Target, a GCN5-related N-acetyltransferase from Vibrio (possibly one domain of the full protein): MAITNIDDAMWPGILAVQHEMYTEVAPEKLAVLQSKWRHSPQSCFVFRTGDKVDAYVIAHTWNRAQPPKLHKELPSDCAGETLFLHDLAVSNRVAGRGIGSRLVKRIVDVGVALNCAEIRLVSVQESAAFWERHGFTPLADVEVSECYGEGACVMRRTLHSF
Starting binder, an 84-residue minibinder: MKEAIEYLRSVIEAIDSYPSAEELKAELRKVIAKLEEEGLKDQNGKALAELLQISIRKVKDPKLFVKYARYYGEYALEYLEENQ

Predicted structure:
């Protein structure tokens, strides 16, 4: 059982976890998800049991106040001091084992190693308590596109005291 | 495995010709059963079959189901043809 960076062979398993956890919205195209991974491969991880993908996290560097548009490939000039956590999903097969928290810890470690000032994400209200336990707080002043759904908000964790 | 792959191909190629999403679901269930019977063993192949199974079970909107079936069916077909 290991957390590793993503390679090309893992994408069918990643999509299966995504589809398990998110069936009520149109799927982002594989090319869109892979554009985020190819932009920032060091901040994208899976958790595997043997060769089976049981969880994933996709994050990428970002330089804008507004979250990325869903269903669009990343702009070519988007690197910056923010690490944007795009998605984190844990299969029900391994729920309750702290795997989501371990993946968040890896993202925090990467953010520090890359000298990012902060991590941001878009959260729905039902997930806010999880993110708050990991040091994220809401940013009410940042508008969120309707493509993220009703009740979504940006949350931020500062990586430096500055 | 070759027979199951050809079956999947025929279903995906005719995907817009099914009279209803329920008839497409029924045909895809048969494809998945054939894949499993012919010895689907690697984790990526199993994950692709699981994507189709999840779509059949959980996606109720007919138009959204056809979208998932096409998208994941085409991916599965491509993967299986490259890895025989």
């Amino acid at each position: 059982m290991a957390i590793t960076n993503i390679d090309d062979a893992m994408w069918p398993g990643i999509l299966a976890v995504q589809h398990e956890m998110y069936t009520e919205v149109a799927p982002e195209k594989l090319a869109v998800l892979q554009s985020k991974w190819r932009h920032s491969p060091q901040s994208c991880f899976v958790f595997r049991t043997g060769d089976k993908v049981d969880a994933y996290v996709i994050a990428h560097t970002w330089n804008r106040a507004q979250p990325p548009k869903l269903h669009k490939e990343l702009p070519s000039d988007c690197a910056g001091e923010t690490l944007f956590l795009h998605d984190l999903a844990v299969s029900n097969r391994v729920a309750g084992r702290g795997i989501g928290s371990r993946l968040v810890k890896r993202i925090v470690d990467v953010g520090v190693a890359l000298n990012c000032a902060e991590i941001r994400l878009v959260s729905v209200q039902e997930s806010a308590a999880f993110w708050e336990r990991h040091g994220f707080t809401p940013l009410a002043d940042v508008e969120v596109s309707e493509c993220y759904g009703e009740g979504a908000c940006v949350m931020r964790r500062t990586l430096h005291s500055f | 495995m070759k027979e199951a792959i050809e079956y999947l191909r025929s279903v995906i190629e005719a995907i817009d010709s099914y009279p209803s999403a329920e008839e497409l679901k029924a045909e895809l269930r048969k494809v998945i059963a054939k894949l499993e019977e012919e010895g689907l063993k690697d984790q990526n192949g199993k994950a692709l079959a699981e994507l189709l199974q999840i779509s059949i079970r959980k996606v109720k909107d007919p138009k959204l189901f056809v979208k998932y079936a096409r998208y994941y069916g085409e991916y599965a077909l491509e993967y299986l043809e490259e890895n025989q």

Enzymes of this family move an acetyl group from acetyl-CoA to a substrate. The site used here is built mainly from target helix residues Ala9 to His19 and Glu20, the loop from Tyr22 to Lys29, and Leu30. Lys52 sits on a neighboring strand, with Asp51 and Arg93 in loops nearby. Much of the surface is nonpolar (Pro12, Leu15, Ala16, Pro27), with charged residues around it.

The binder meets it with helices 3 and 4. On helix 3, Asn44 hydrogen-bonds to the backbone of target Ala9, Leu48 and Leu51 cover nonpolar surface, and Glu50 forms salt bridges with target Lys52 and Arg93. Helix 4 supplies four tyrosines, 68, 71, 72 and 75. Nothing here has been tested at the bench: the structures are computed, and so is every call of better or worse.

Round 1 applies I54T + Y72W. With both in place, binding to the target is predicted to be reduced, so the working design stays as it is. Ile54, on helix 3, lies against target His19 and Glu20, and Tyr72, on helix 4, covers His19. The variant's placement is too uncertain to read new contacts. Thr54 is more polar and Trp72 bulkier, and either change could be at fault.

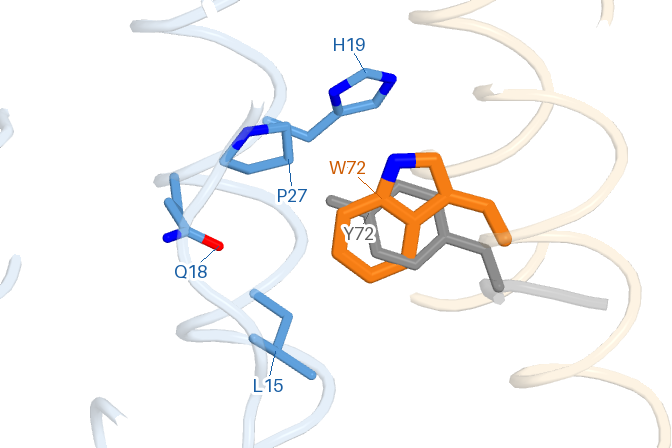
Y72W, with the old side chain in gray, the new one in orange and target Leu15, Gln18, His19 and Pro27 in blue. Only one of the repeated predictions is pictured each time, with dashes for its possible hydrogen bonds; the text goes by what most predictions agree on, which may be fewer bonds.

Round 2 is a single mutation, Y68M, on helix 4. The variant looks, by prediction, like a far better binder than the working design, and Met68 is carried forward. Tyr68 touches target His19 and Pro27 and hydrogen-bonds to the backbone of Val25. Met68 gives up that bond and sits against His19 and Thr23, while Tyr79 gains contact with Pro12. A flexible, nonpolar side chain probably fits this spot better than a tyrosine, enough to outweigh the lost hydrogen bond.

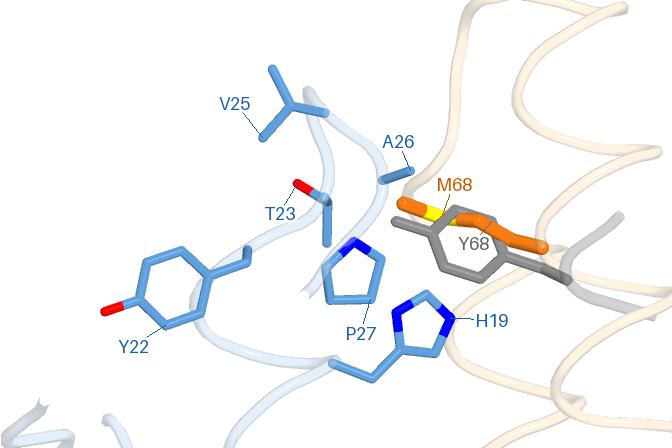
Y68M beside target His19, Tyr22, Thr23, Val25, Ala26 and Pro27.

Round 3 brings S55T + V59N. The variant's predicted binding parallels that of the working design, and neither mutation is kept. Thr55, on helix 3, preserves both hydrogen bonds to target His19, one from its backbone and one from its side chain, as expected when one hydroxyl residue replaces another. Val59, in the loop after helix 3, has only a glancing contact with His19 and Thr23, and Asn59 has none that lasts. Elsewhere, Lys58 gains hydrogen bonds to the backbone of His19 and Tyr22, while Met68 and Leu64 lose contacts.

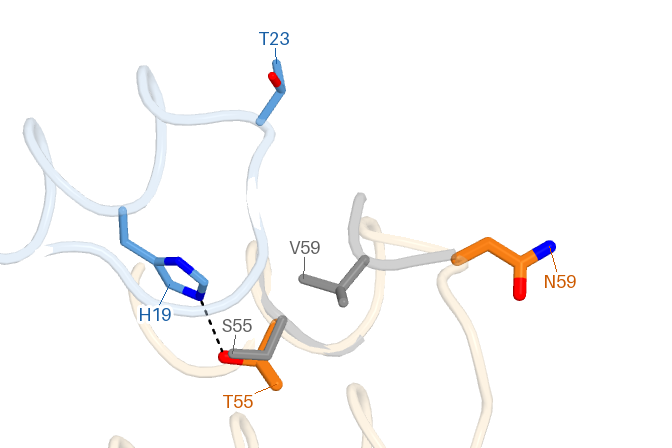
S55T and V59N near target His19 and Thr23.

Round 4 combines I12L + M68K + A76L. The complex between the target and this variant is predicted to bind far less tightly than the working design, which stays unchanged. Ile12 and Ala76 have no lasting contact with the target, whereas Met68 rests on His19 and Thr23. The model finds no reliable placement for the variant. The charge that Lys68 brings to a nonpolar contact is the likeliest cause, though the round does not isolate it.

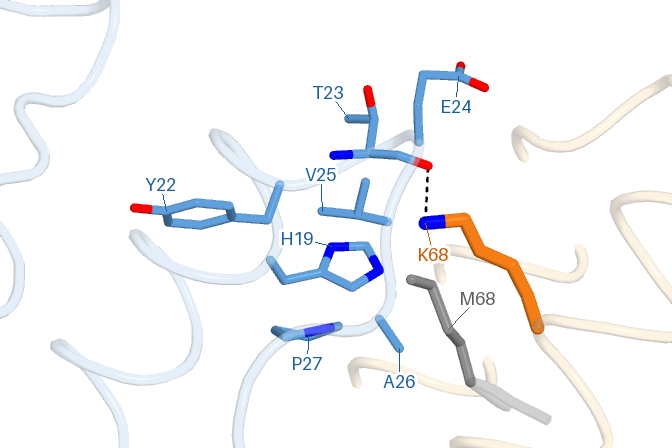
M68K among target His19, Tyr22, Thr23, Glu24, Val25, Ala26 and Pro27.

Round 5 tries N44D + L64S + M68Q. Together they are predicted to be strongly unfavorable for binding, and none is adopted. All three positions touch the target: Asn44 through Pro12 and its hydrogen bond to the Ala9 backbone, Leu64 through Glu24, Val25 and Ala26, and Met68 through His19 and Thr23. The new arrangement cannot be trusted in detail. Ser64 and Gln68 both put polar groups where nonpolar ones were, which probably hurts, but the shares of the three cannot be separated.

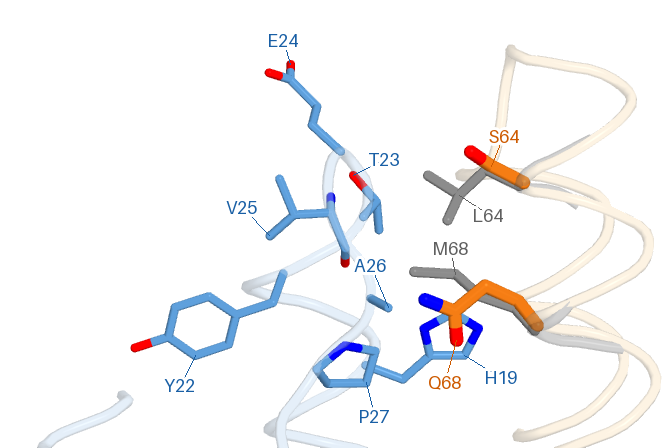
M68Q and L64S, laid onto the earlier design's pose, with target His19, Tyr22, Thr23, Glu24, Val25, Ala26 and Pro27.

Round 6 pairs E50I + M68L. Upon these changes, the complex is expected to form much less readily, and the working design keeps Glu50 and Met68. Glu50, on helix 3, has target Glu20 close by, an unfavorable like charge, but it also forms salt bridges with Lys52 and Arg93. Isoleucine cannot make those. Leu68 remains nonpolar, so the lost charge pairing is the more obvious suspect, without being proven. The model offers no dependable contacts for either new residue.

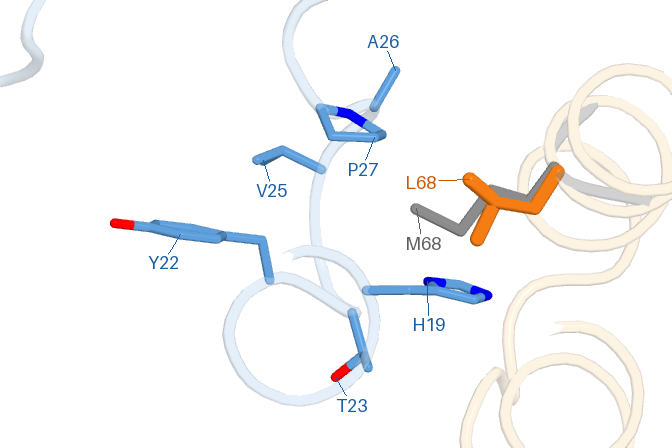
M68L, laid onto the earlier design's pose, with target His19, Tyr22, Thr23, Val25, Ala26 and Pro27.

Round 7 makes two changes on helix 3, Q43E + L51A. With them applied, binding is presumably much enhanced, and both join the working design. Gln43 touches target Asp51 and Lys52, while Glu43 has no steady contact. Leu51 covers Leu15, Ala16 and His19, and Ala51 keeps the last two. Around it, Leu48 reaches Ala16, and Leu52 and Ser55 gain contact with His19, although Asn44 loses its hydrogen bond to Ala9. The smaller Ala51 may make room for these neighbors, but the gain belongs to the pair.

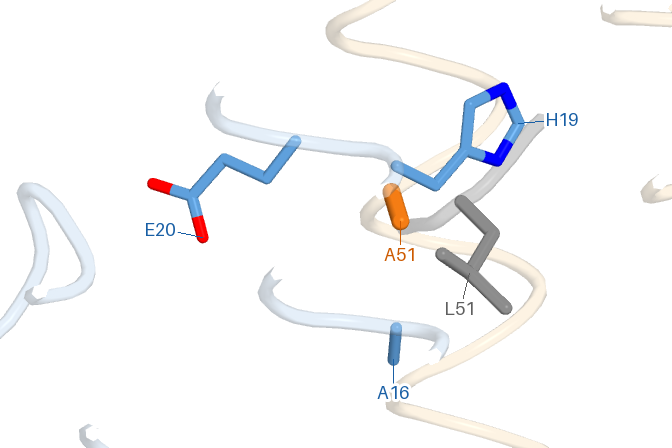
L51A, with the old binder laid onto the new pose, near target Ala16, His19 and Glu20.

Round 8 places two phenylalanines on helix 3, E43F + L48F. The variant looks, by prediction, like a far worse binder than the working design, and both are dropped. Glu43 has no lasting contact at this stage, while Leu48 sits against target Ala16. The predicted placement is too unsure to show where the rings go. Phe48 is bulkier than leucine and may not fit against the helix, though Phe43 could also contribute.

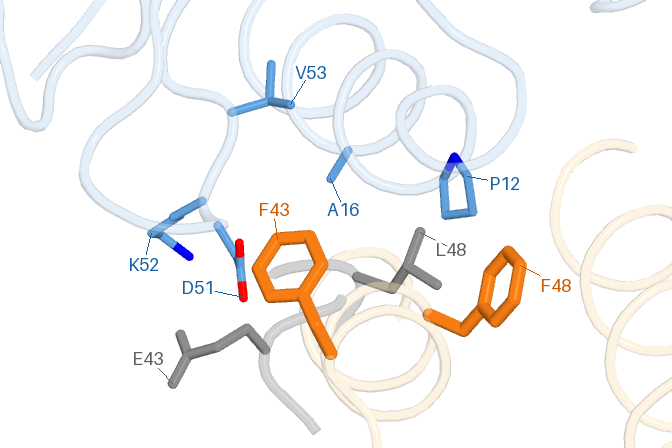
L48F and E43F near target Pro12, Ala16, Asp51, Lys52 and Val53.

Round 9 tests A47L + Y72D. The variant's predicted binding falls far short of the working design, which is retained. Ala47, on helix 3, makes only slight contact with target Ala16 and Lys52. Tyr72 does more, covering Leu15, His19 and Pro27 and hydrogen-bonding to Gln18. No trustworthy pose emerges for the variant. A small, charged aspartate cannot replace that aromatic surface, a likely reason for the drop, with Leu47 as a possible second one.

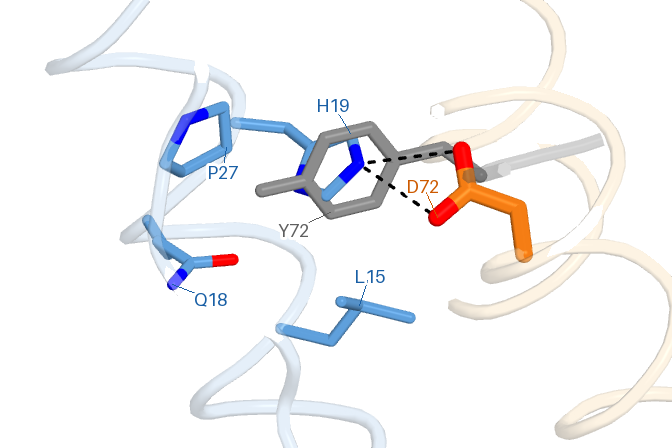
Y72D beside target Leu15, Gln18, His19 and Pro27.

Round 10 changes one loop residue, V59S. The complex between the target and this variant is predicted to bind far less tightly than the working design, so Val59 stays. Val59 now sits firmly against target Thr23, a closer contact than it had when V59N made no difference. Serine is smaller and more polar, which probably weakens that contact. Still, one contact hardly accounts for so large a drop, and the uncertain pose does not explain the rest.

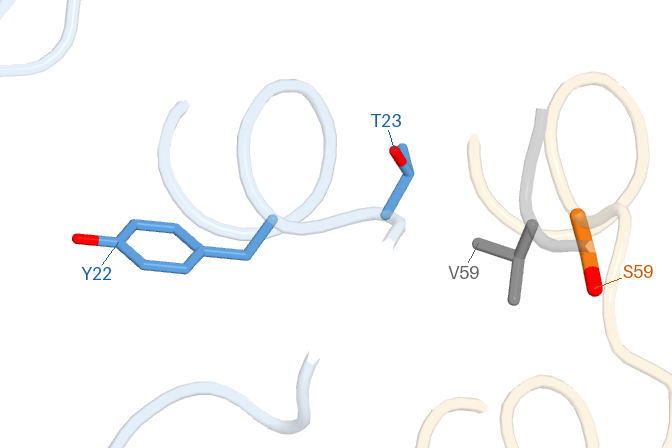
V59S near target Tyr22 and Thr23.

Round 11 is another single mutation, Y71R, on helix 4. It is predicted to be strongly unfavorable for binding, and Tyr71 remains. Tyr71 lies against target Lys29 and hydrogen-bonds to the backbone of Leu30. Arg71 still touches Lys29 but hydrogen-bonds to the backbone of Pro27 instead, and neighboring Tyr72 loses Pro27. Putting a positive charge next to Lys29 is the probable problem.

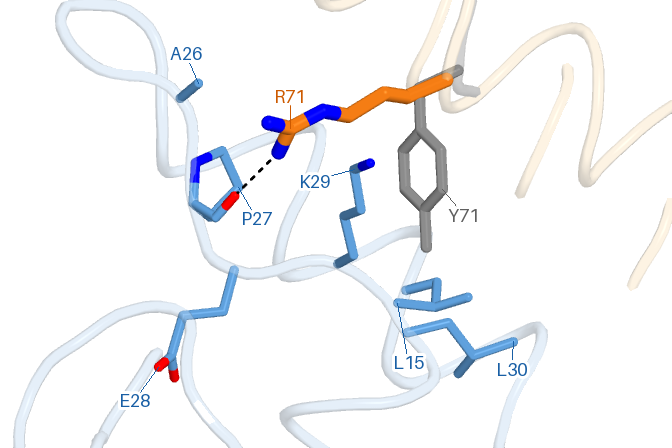
Y71R with target Leu15, Ala26, Pro27, Glu28, Lys29 and Leu30.

Round 12 combines L52R + K58L on helix 3. Upon these mutations, the complex is modelled as forming far less readily, and neither is carried forward. Leu52 rests against target His19 and Lys58 against Thr23. The variant's own contacts cannot be read with confidence. Arg52 brings a long, charged side chain to a nonpolar contact, a plausible cause, but K58L is not tested separately.

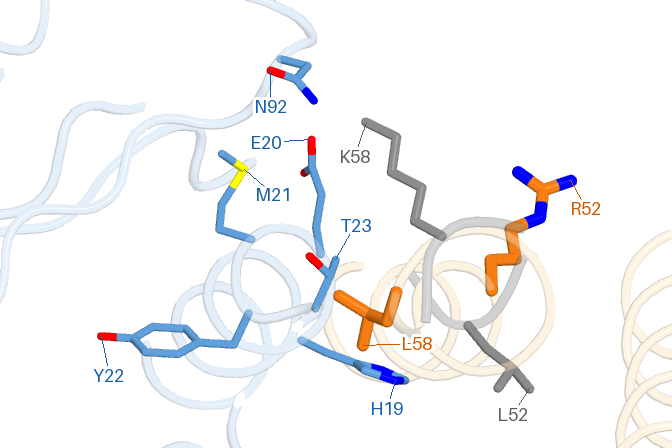
K58L and L52R, laid onto the earlier design's pose, with target His19, Glu20, Met21, Tyr22, Thr23 and Asn92.

Round 13 brings A4G + K58R + E82K. With all three applied, binding is presumably enhanced, a plain gain, and they enter the working design together. Positions 4 and 82, on helices 1 and 4, have no steady target contact before or after. Arg58 keeps the positive charge of lysine and its contact with target Thr23. Elsewhere, Asn44 regains its hydrogen bond to the Ala9 backbone and Glu43 touches Asp51, while Tyr72 loses Pro27. The regained bond may help, but the contacts do not show which mutation matters.

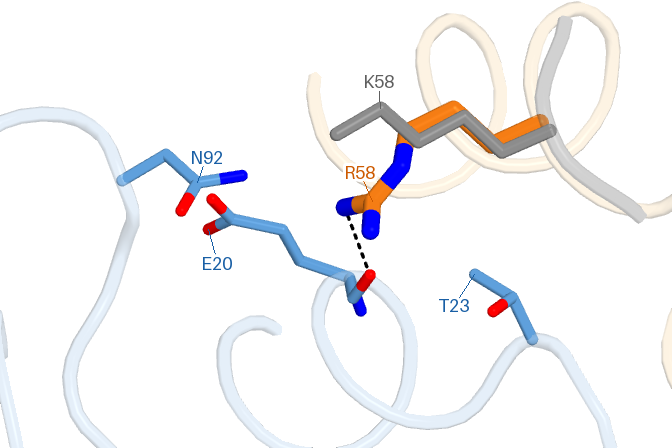
K58R near target Glu20, Thr23 and Asn92.

Round 14 tries E43Q + L48Y. The variant looks, by prediction, like a far worse binder than the working design, which keeps Glu43 and Leu48. Gln43 loses the contact with target Asp51. Tyr48 leaves Pro12 and Ala16 for His19, and on helix 4 Lys67 and Met68 lose Ala26 and Tyr22. The larger Tyr48 probably disturbs the fit between helix 3 and the target, though E43Q shares the round.

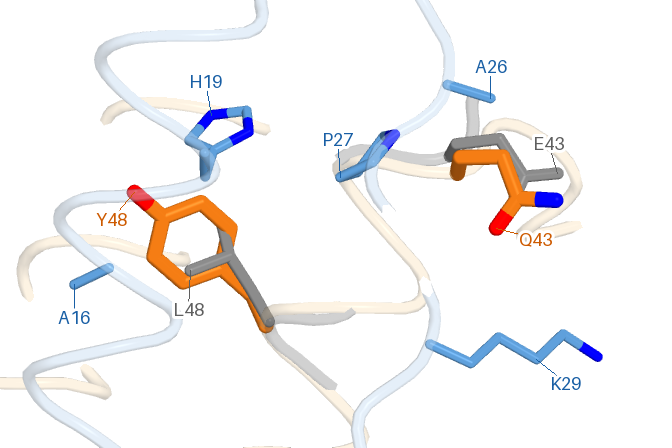
E43Q and L48Y, with the old binder laid onto the new pose, near target Ala16, His19, Ala26, Pro27 and Lys29.

Round 15 joins L52H + V59S + Y79F. The variant's predicted binding is far below that of the working design, and nothing is kept. Leu52 touches target His19, Val59 touches Thr23, and Tyr79, near the end of helix 4, touches Pro12. No new contact can be assigned reliably. V59S has already lowered predicted binding sharply by itself, so it may be enough to explain this result. What the other two add is unknown.

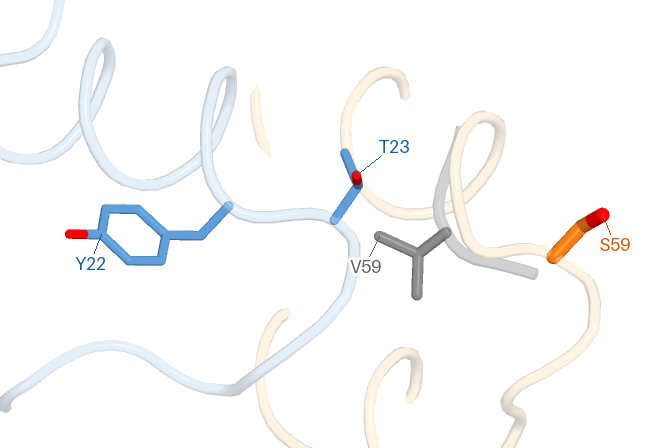
V59S, laid onto the earlier design's pose, with target Tyr22 and Thr23.

Round 16 pairs A47V + Y75Q. The complex between the target and this variant is predicted to bind far less tightly than the working design, which is unchanged. Val47 picks up target Trp11, Pro12 and Leu30. Gln75, on helix 4, gives up the contacts of Tyr75 with Pro12, Leu15 and Leu30, touching Lys29 and hydrogen-bonding to the Leu30 backbone instead. The whole pose shifts. Losing the aromatic ring at 75 probably costs more than Val47 brings, though the two are not separated.

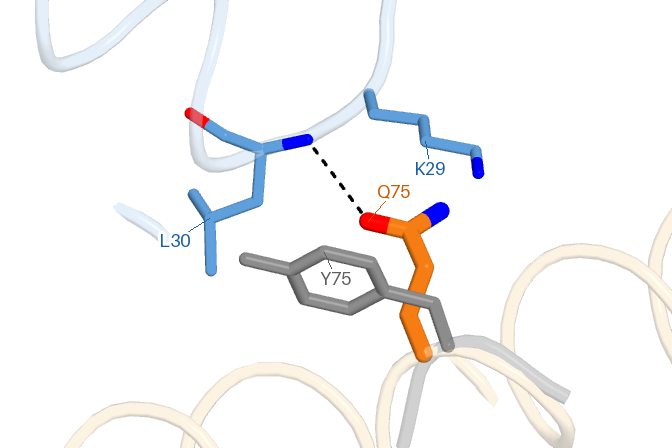
Y75Q, with the old binder laid onto the new pose, near target Lys29 and Leu30.

Round 17 applies L48E + Y72S. The pair is predicted to be strongly unfavorable for binding, and neither is taken up. Leu48 covers target Pro12 and Ala16, while Tyr72 covers Leu15 and His19 and hydrogen-bonds to Gln18. The variant has no placement clear enough to interpret. Both changes swap nonpolar or aromatic surface for something polar, which likely removes much of what holds the two helices in place.

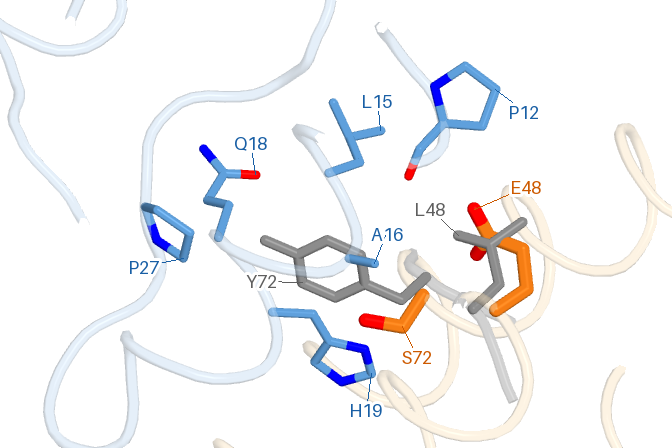
Y72S and L48E, laid onto the earlier design's pose, with target Pro12, Leu15, Ala16, Gln18, His19 and Pro27.

The best design overall is therefore the one from round 13, carrying A4G + Q43E + L51A + K58R + Y68M + E82K. It is predicted to bind far better than the starting design.

Final binder: MKEGIEYLRSVIEAIDSYPSAEELKAELRKVIAKLEEEGLKDENGKALAEALQISIRRVKDPKLFVKMARYYGEYALEYLEKNQ

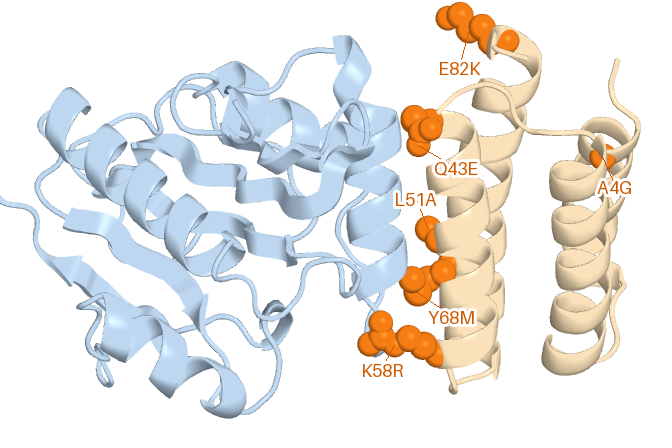
The whole final complex, with the target in pale blue, the binder in pale orange and the side chains that differ from the start as orange spheres.

For this target, the predictions favor a binder that lays two helices over the nonpolar surface around Pro12, Leu15, Ala16 and His19. On helix 3, position 48 wants a leucine: phenylalanine, tyrosine and glutamate all rank far worse, though always with a partner mutation. Position 51 appears to suit a small alanine, known only together with Q43E. Leu52 looks best left nonpolar, and Glu50 is worth keeping for its salt bridge with Lys52, again on evidence from combined changes.

On helix 4, Tyr71 is well supported, since arginine alone is much worse beside Lys29. Tyr72 and Tyr75 seem to need their aromatic rings, and at 72 even tryptophan does not help in the one pairing tried. Methionine at 68 clearly beats tyrosine, while lysine, glutamine and leucine there all appear in failing combinations. In the loop, Val59 should stay nonpolar once it sits against Thr23. Arginine at 58 is acceptable and possibly helpful.

What to avoid is extra bulk at 48, polar or charged groups in the nonpolar contacts, and new positive charge near Lys29.